Mutating a helical minibinder against MraZ

The target was the transcriptional regulator MraZ from Methylibium petroleiphilum. Its site combined a largely hydrophobic helical surface, edged by positive charges, with neighbouring loops and the N-terminal segment.

Target sequence: MAEIVFQGASALALDAKGRLAVPARHRDVLGALAQGRLTLTKHPVGCLLVFPRPAWEGFRDKVAALPLRAEGWKRIFLGNAMDVEIDASSRVLVSPELRQAAGLVKDVMLLGMGSHFELWDVQRYQAHEAEVMQQGLPESLGDFSF

Starting binder, 88 residues: SELEEELMAAEINLIMLSVLRDRQLEAIRKTSARLAEVEAAGNDGEEEEFRKAPLRKLRAWLRDVRRRIRRAQAEIALLERQIAEENS

Predicted complex (target, then binder):
Amino acid sequence: MAEIVFQGASALALDAKGRLAVPARHRDVLGALAQGRLTLTKHPVGCLLVFPRPAWEGFRDKVAALPLRAEGWKRIFLGNAMDVEIDASSRVLVSPELRQAAGLVKDVMLLGMGSHFELWDVQRYQAHEAEVMQQGLPESLGDFSF
Amino acid sequence: SELEEELMAAEINLIMLSVLRDRQLEAIRKTSARLAEVEAAGNDGEEEEFRKAPLRKLRAWLRDVRRRIRRAQAEIALLERQIAEENS
């Protein structure tokens, strides 16, 4: 069995139509597990979630069962979901609406997150990662000269 | 509130971990069935180690995901307690 836990980062580029090439190391697994069927949706942190369809179905059902206080998050995840398929050239189309929502222009980063992927604009990812690292620095390093 | 937002993010993380666990369990089931077919057809001992390494890797990942689920559940319980204390 090829890798079934998606991990690692791939630096990719969207083409002029908004398609990205699926990294070769993921193609066989996505074919075997999902028949090339994916679902994309928004994440509140500013990236897209990319699910193989069976993993999406599990996530969808669990999110739909969340209590009423989660309605805003349900709307973001479920209301923006778009089904897509990997095409014959091993590419997937990201709709203009989802590209706009995540600020995707050309340079993107695809992160394996276990059962799914995150798709980031590279500059947004770098800014997000820098913010996370700033917040996580130990108090004893108040002057952060490394 | 910030605690309520943290709680929702933790609940979503637990959901994502649950999806990952379910996918890993399915992969283990399929890999075990394939190994049983190969063993029934005959094999040698050196190929046995090479064939079983993927299943051991999957089970190691499942142990890791289960540990992360327990941590996520503990985080949720802590946040729920903190929210209840703020509202009292």

All structures and binding effects described here were computed, and confirming them would take experiments.

The binder's first helix supplied most of the starting interface. Its M8 and I12 lay against target W73, while I15, M16 and V19 gathered around target F59. Binder E11 formed a salt bridge with target R69, and both L20 and the second helix's W61 touched target V5. Each trial mutated the current lead, the best design so far, and was compared with it.

Trial 1, I15->H/T31->V, made the design far less likely to bind, by the model. Binder I15 had nestled among target F59, K62, V63 and L66, whereas T31 only grazed target M1. Polar histidine plausibly suited that greasy patch poorly, but the variant could not be placed reliably and the two effects could not be separated.

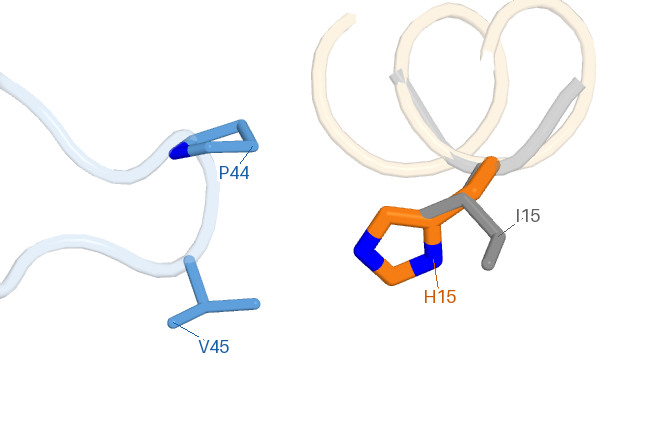
I15->H near target P44 and V45, with the old binder overlaid on the new pose, the old side chain gray, the new one orange and target residues blue. Each close-up shows one of several predicted models, with close polar atoms joined by dashes; some don't hold up in repeat predictions, and the text doesn't count them.

In trial 2, V19->Y/L58->I, the modelled interaction became far weaker. Binder V19 had rested on target A55 and F59, while L58 had no consistent partner. Tyrosine may have been too bulky for valine's space, though no dependable binding arrangement emerged to support this.

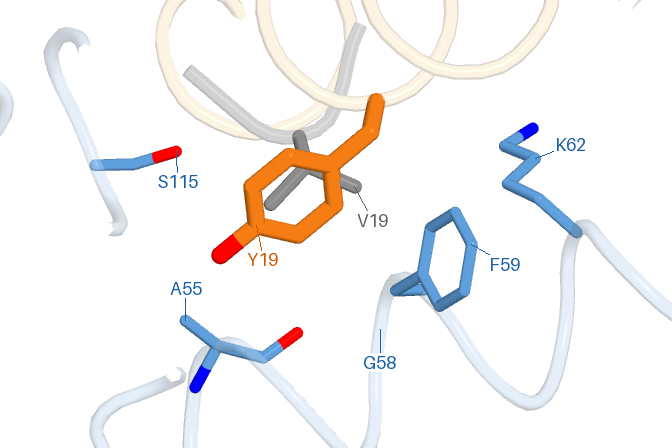
V19->Y with target A55, G58, F59, K62 and S115.

Trial 3, Q24->I, was predicted to bind far more tightly. The binder's glutamine had merely brushed target I4 and V5, whereas isoleucine settled against V5. A branched hydrocarbon probably covered this nonpolar stretch better than an amide could. This variant became the current lead.

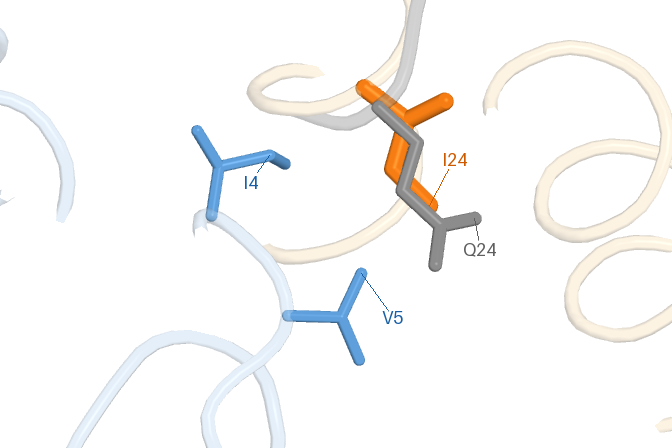
Q24->I beside target I4 and V5.

With I15->L in trial 4, the modelled interface deteriorated. Leucine still met target K62, V63 and L66 but lost F59, and binder V19 lost target G58. New contacts with target D143, F144 and F146 evidently did not compensate. Since leucine and isoleucine are the same size, the position of the branch seemed to matter.

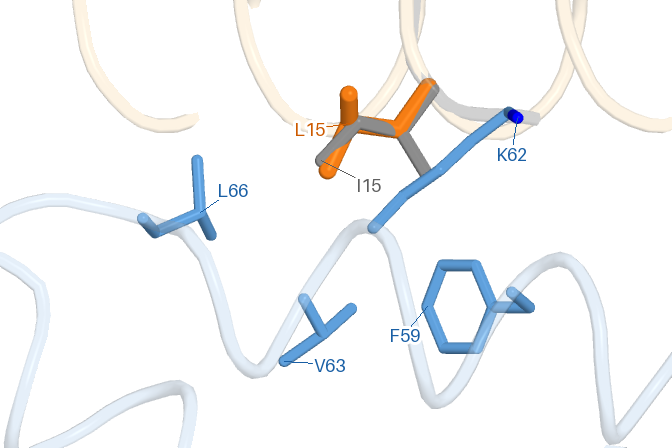
I15->L among target F59, K62, V63 and L66.

Trial 5, L20->V/W61->Y, was expected to reduce affinity sharply. At binder position 20, valine kept target G114 and S115 but no longer reached V5. At 61, tyrosine kept target V5 but gave up A2. Shrinking both side chains may have left the target's N-terminal segment poorly covered, although neither could be blamed individually.

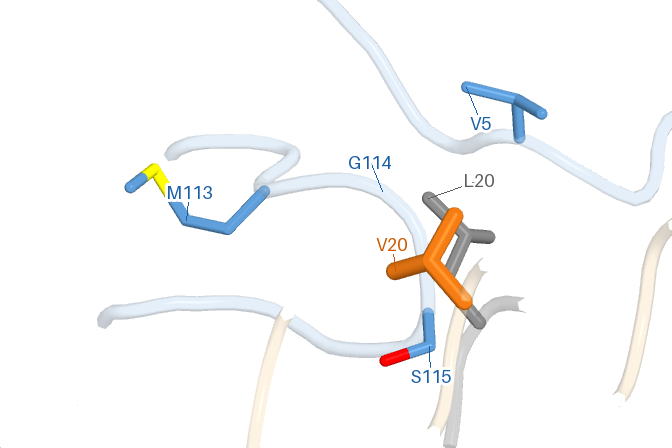
L20->V with target V5, M113, G114 and S115.

The modelled interface improved slightly with S18->E/P54->Y in trial 6. Binder E18 lay against target K62 as serine had, now offering a complementary charge. Binder P54 had lacked a lasting contact, but tyrosine leaned on target M1 and hydrogen bonded to the backbone of A2. Nearby, binder F50 met target M1, and K57 formed a salt bridge with target E3. Either mutation could have helped, and both were carried into the current lead.

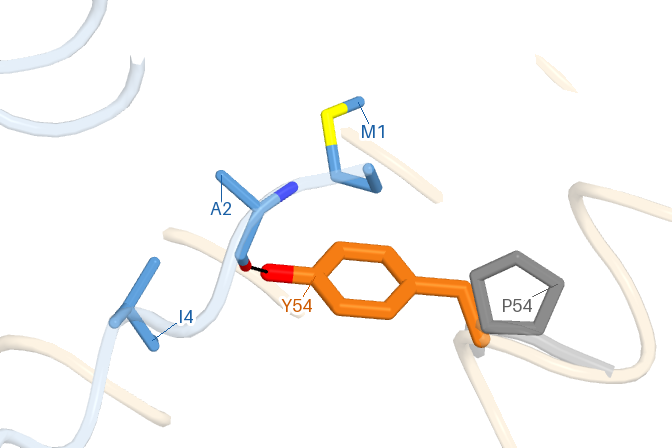
P54->Y beside target M1, A2 and I4.

Trial 7, E75->F, left predicted affinity about the same. Neither side chain at binder position 75 engaged the target consistently, which probably explained why so different a residue mattered so little. The current lead was retained.

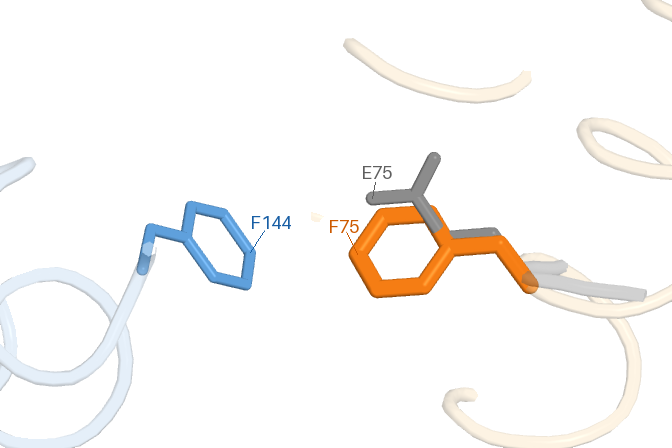
E75->F with target F144.

In trial 8, M8->V/R23->K, the design was about as likely to bind, by the model. Binder V8 preserved methionine's contacts with target R69, A70 and W73, while position 23 moved from target A55 to I4 and S115. The binder shifted, gaining some contacts and losing others in an apparently even exchange. Neither mutation was kept.

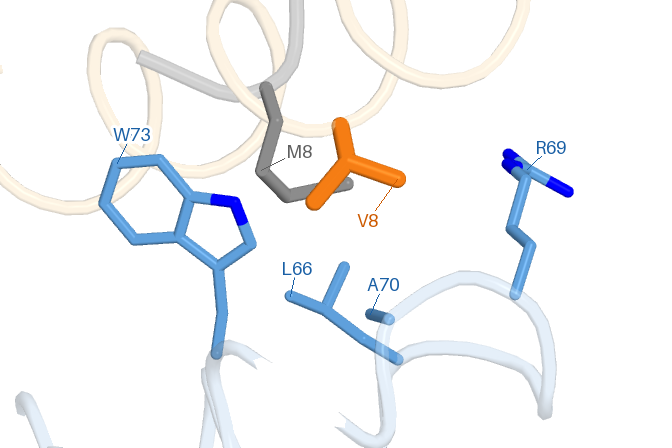
M8->V with target L66, R69, A70 and W73.

Trial 9 combined E75->F/L78->K, and the modelled interaction hardly changed. Neither binder position had held a regular partner, but F75 now touched target S140 and K78 formed salt bridges with target E139 and D143. Exposed charge pairs often barely repay the cost of displacing water, which may have applied here. The current lead stood.

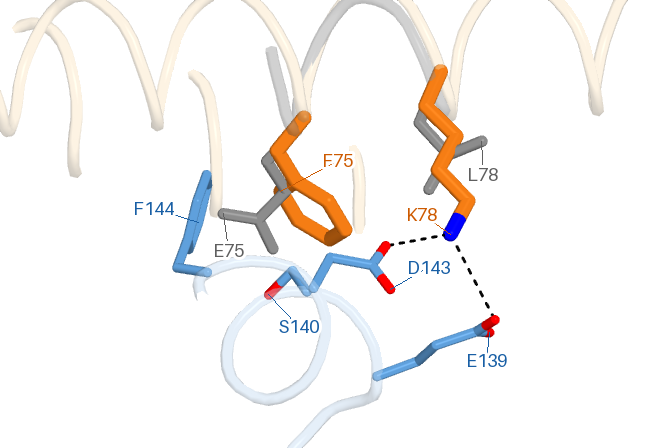
E75->F/L78->K with target E139, S140, D143 and F144.

R23->M, in trial 10, had little effect on computed affinity. Methionine kept arginine's contact with target A55 and added L33 and S115, while binder E5 gained a hydrogen bond to target W73. The added contacts did not explain the flat result, and the mutation was set aside.

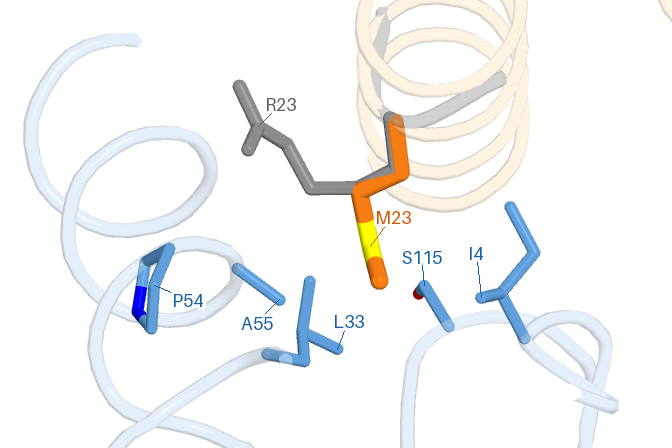
R23->M among target I4, L33, P54, A55 and S115.

Trial 11, W61->Q/E75->F, was expected to enhance affinity slightly. Binder W61 had lain across target E3, I4 and V5. Glutamine stayed against V5 and hydrogen bonded to E3, while binder F75 found no stable partner. Because E75->F alone had been neutral on the same lead, the gain probably came from Q61, whose amide could suit this partly charged edge. Both mutations entered the current lead.

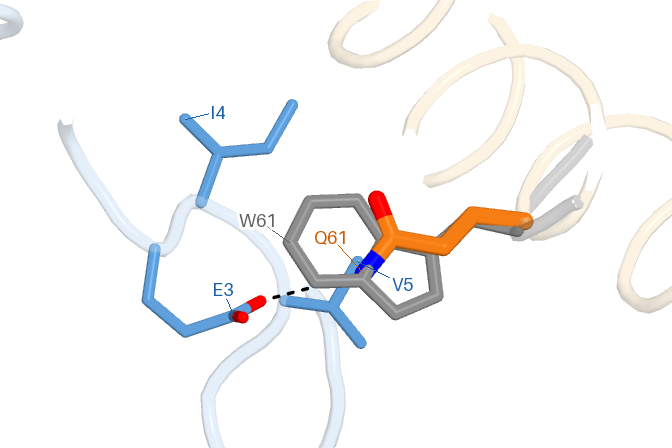
W61->Q beside target E3, I4 and V5.

After I12->V/F50->Y in trial 12, the modelled interface was neither better nor worse. Binder V12 lost target F59 but retained W73 and F77, and Y50 touched target M1 as phenylalanine had. These conservative changes apparently preserved enough packing, but they were not carried forward.

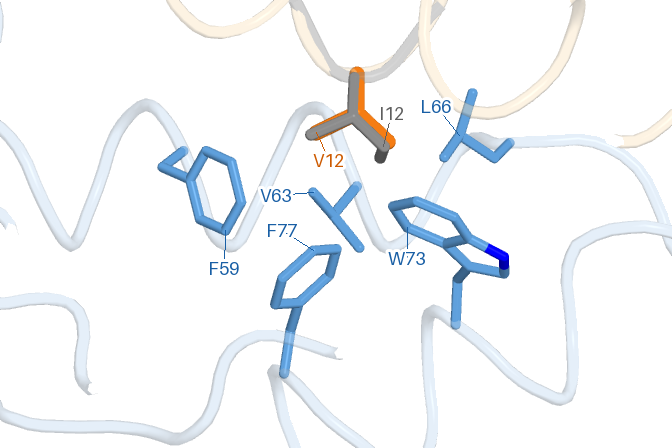
I12->V with target F59, V63, L66, W73 and F77.

Trial 13, R23->M/Y54->K, was predicted to bind about as tightly as the current lead, which stayed in place. Binder position 23 exchanged target A55 for S115, and K54 kept target M1 but lost the packing and hydrogen bond at A2. New hydrogen bonds to target G142 and S145 may have offset that loss, or the tyrosine may have contributed little.

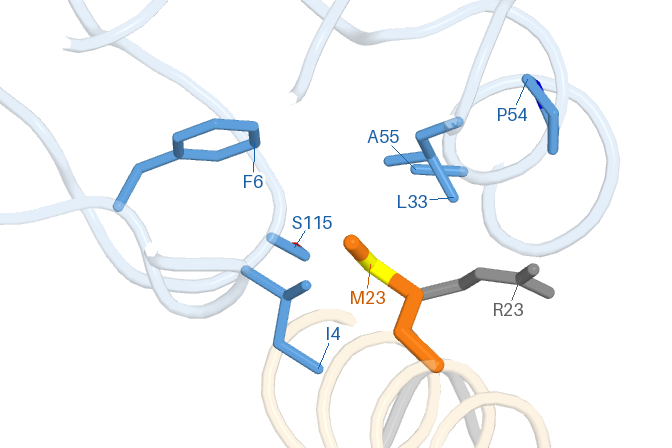
R23->M with target I4, F6, L33, P54, A55 and S115.

With M8->V/R23->Q in trial 14, expected affinity stayed roughly level. Binder V8 held target A70 and W73 but lost R69. Binder Q23 left target A55, touched L33 and hydrogen bonded to the backbone of I4. Position 23 again seemed able to trade partners freely, and the current lead was unchanged.

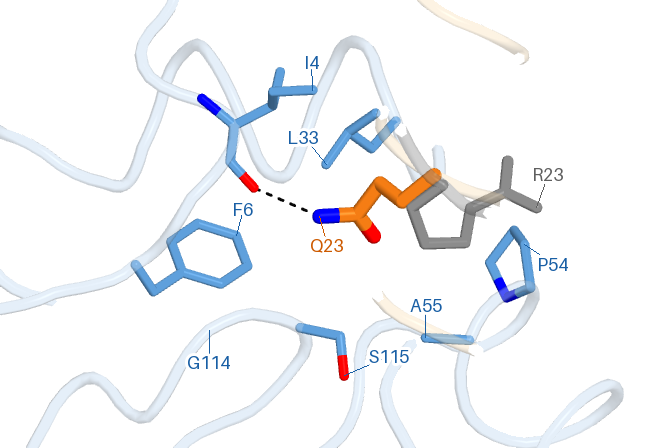
R23->Q with target residues including I4, L33, A55 and S115.

Trial 15 introduced M8->W/L20->N and was predicted to bind far more weakly. Binder W8 added target P67 to methionine's contacts, but N20 kept only target G114, losing V5 and S115. The salt bridge from binder E11 to target R69 also disappeared. Polar asparagine may have spoiled hydrophobic packing, bulky tryptophan may have disturbed the salt bridge, or both.

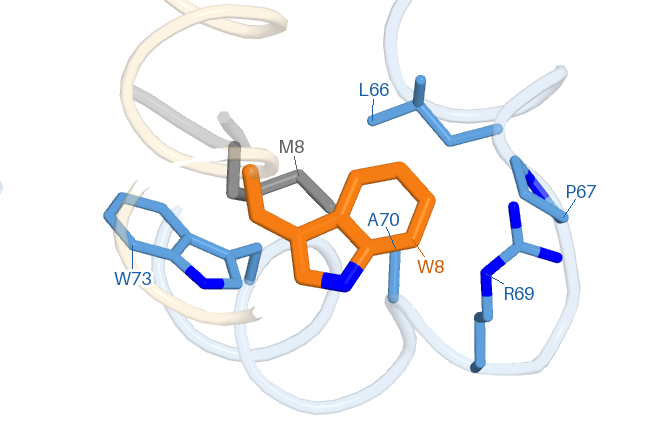
M8->W with target L66, P67, R69, A70 and W73.

The best design overall came from trial 11. It carried S18->E/Q24->I/P54->Y/W61->Q/E75->F, had a confidently modelled interface, and was predicted to bind far more tightly than the start.

Final binder: SELEEELMAAEINLIMLEVLRDRILEAIRKTSARLAEVEAAGNDGEEEEFRKAYLRKLRAQLRDVRRRIRRAQAFIALLERQIAEENS

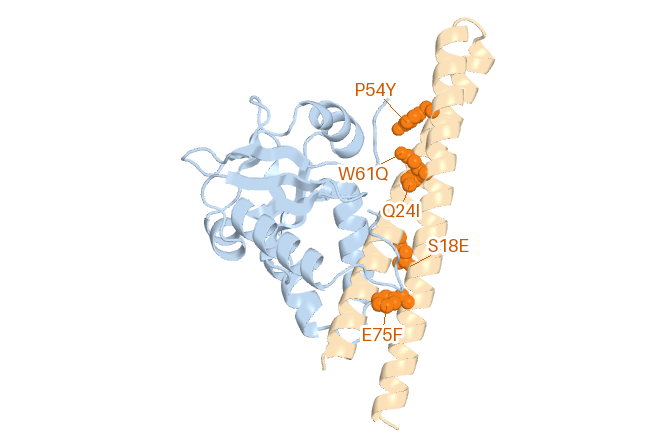
The final complex, with the target pale blue, the binder pale orange and side chains that differ from the start as orange spheres.

The predictions favored a hydrophobic face on the binder's first helix: M8 and I12 against target W73, I15, M16 and V19 around target F59, and L20 and I24 over target V5. Isoleucine at 15 and 24 had the clearest support, since each was tested alone. Acidic binder residues bordered this face, with E11 meeting target R69, and E18 and D22 meeting target K62. On the second helix, the model mildly favored designs engaging the target's first few residues, through aromatics at 50 and 54, lysine at 57 and glutamine at 61.

Binder positions 23, 75 and 78 tolerated the substitutions tried, and extra contacts there brought no predicted gain. The model disfavored leucine at 15. On the less certain evidence of paired mutations, it also argued against histidine at 15, a large aromatic at 19, and a shorter or polar side chain at 20.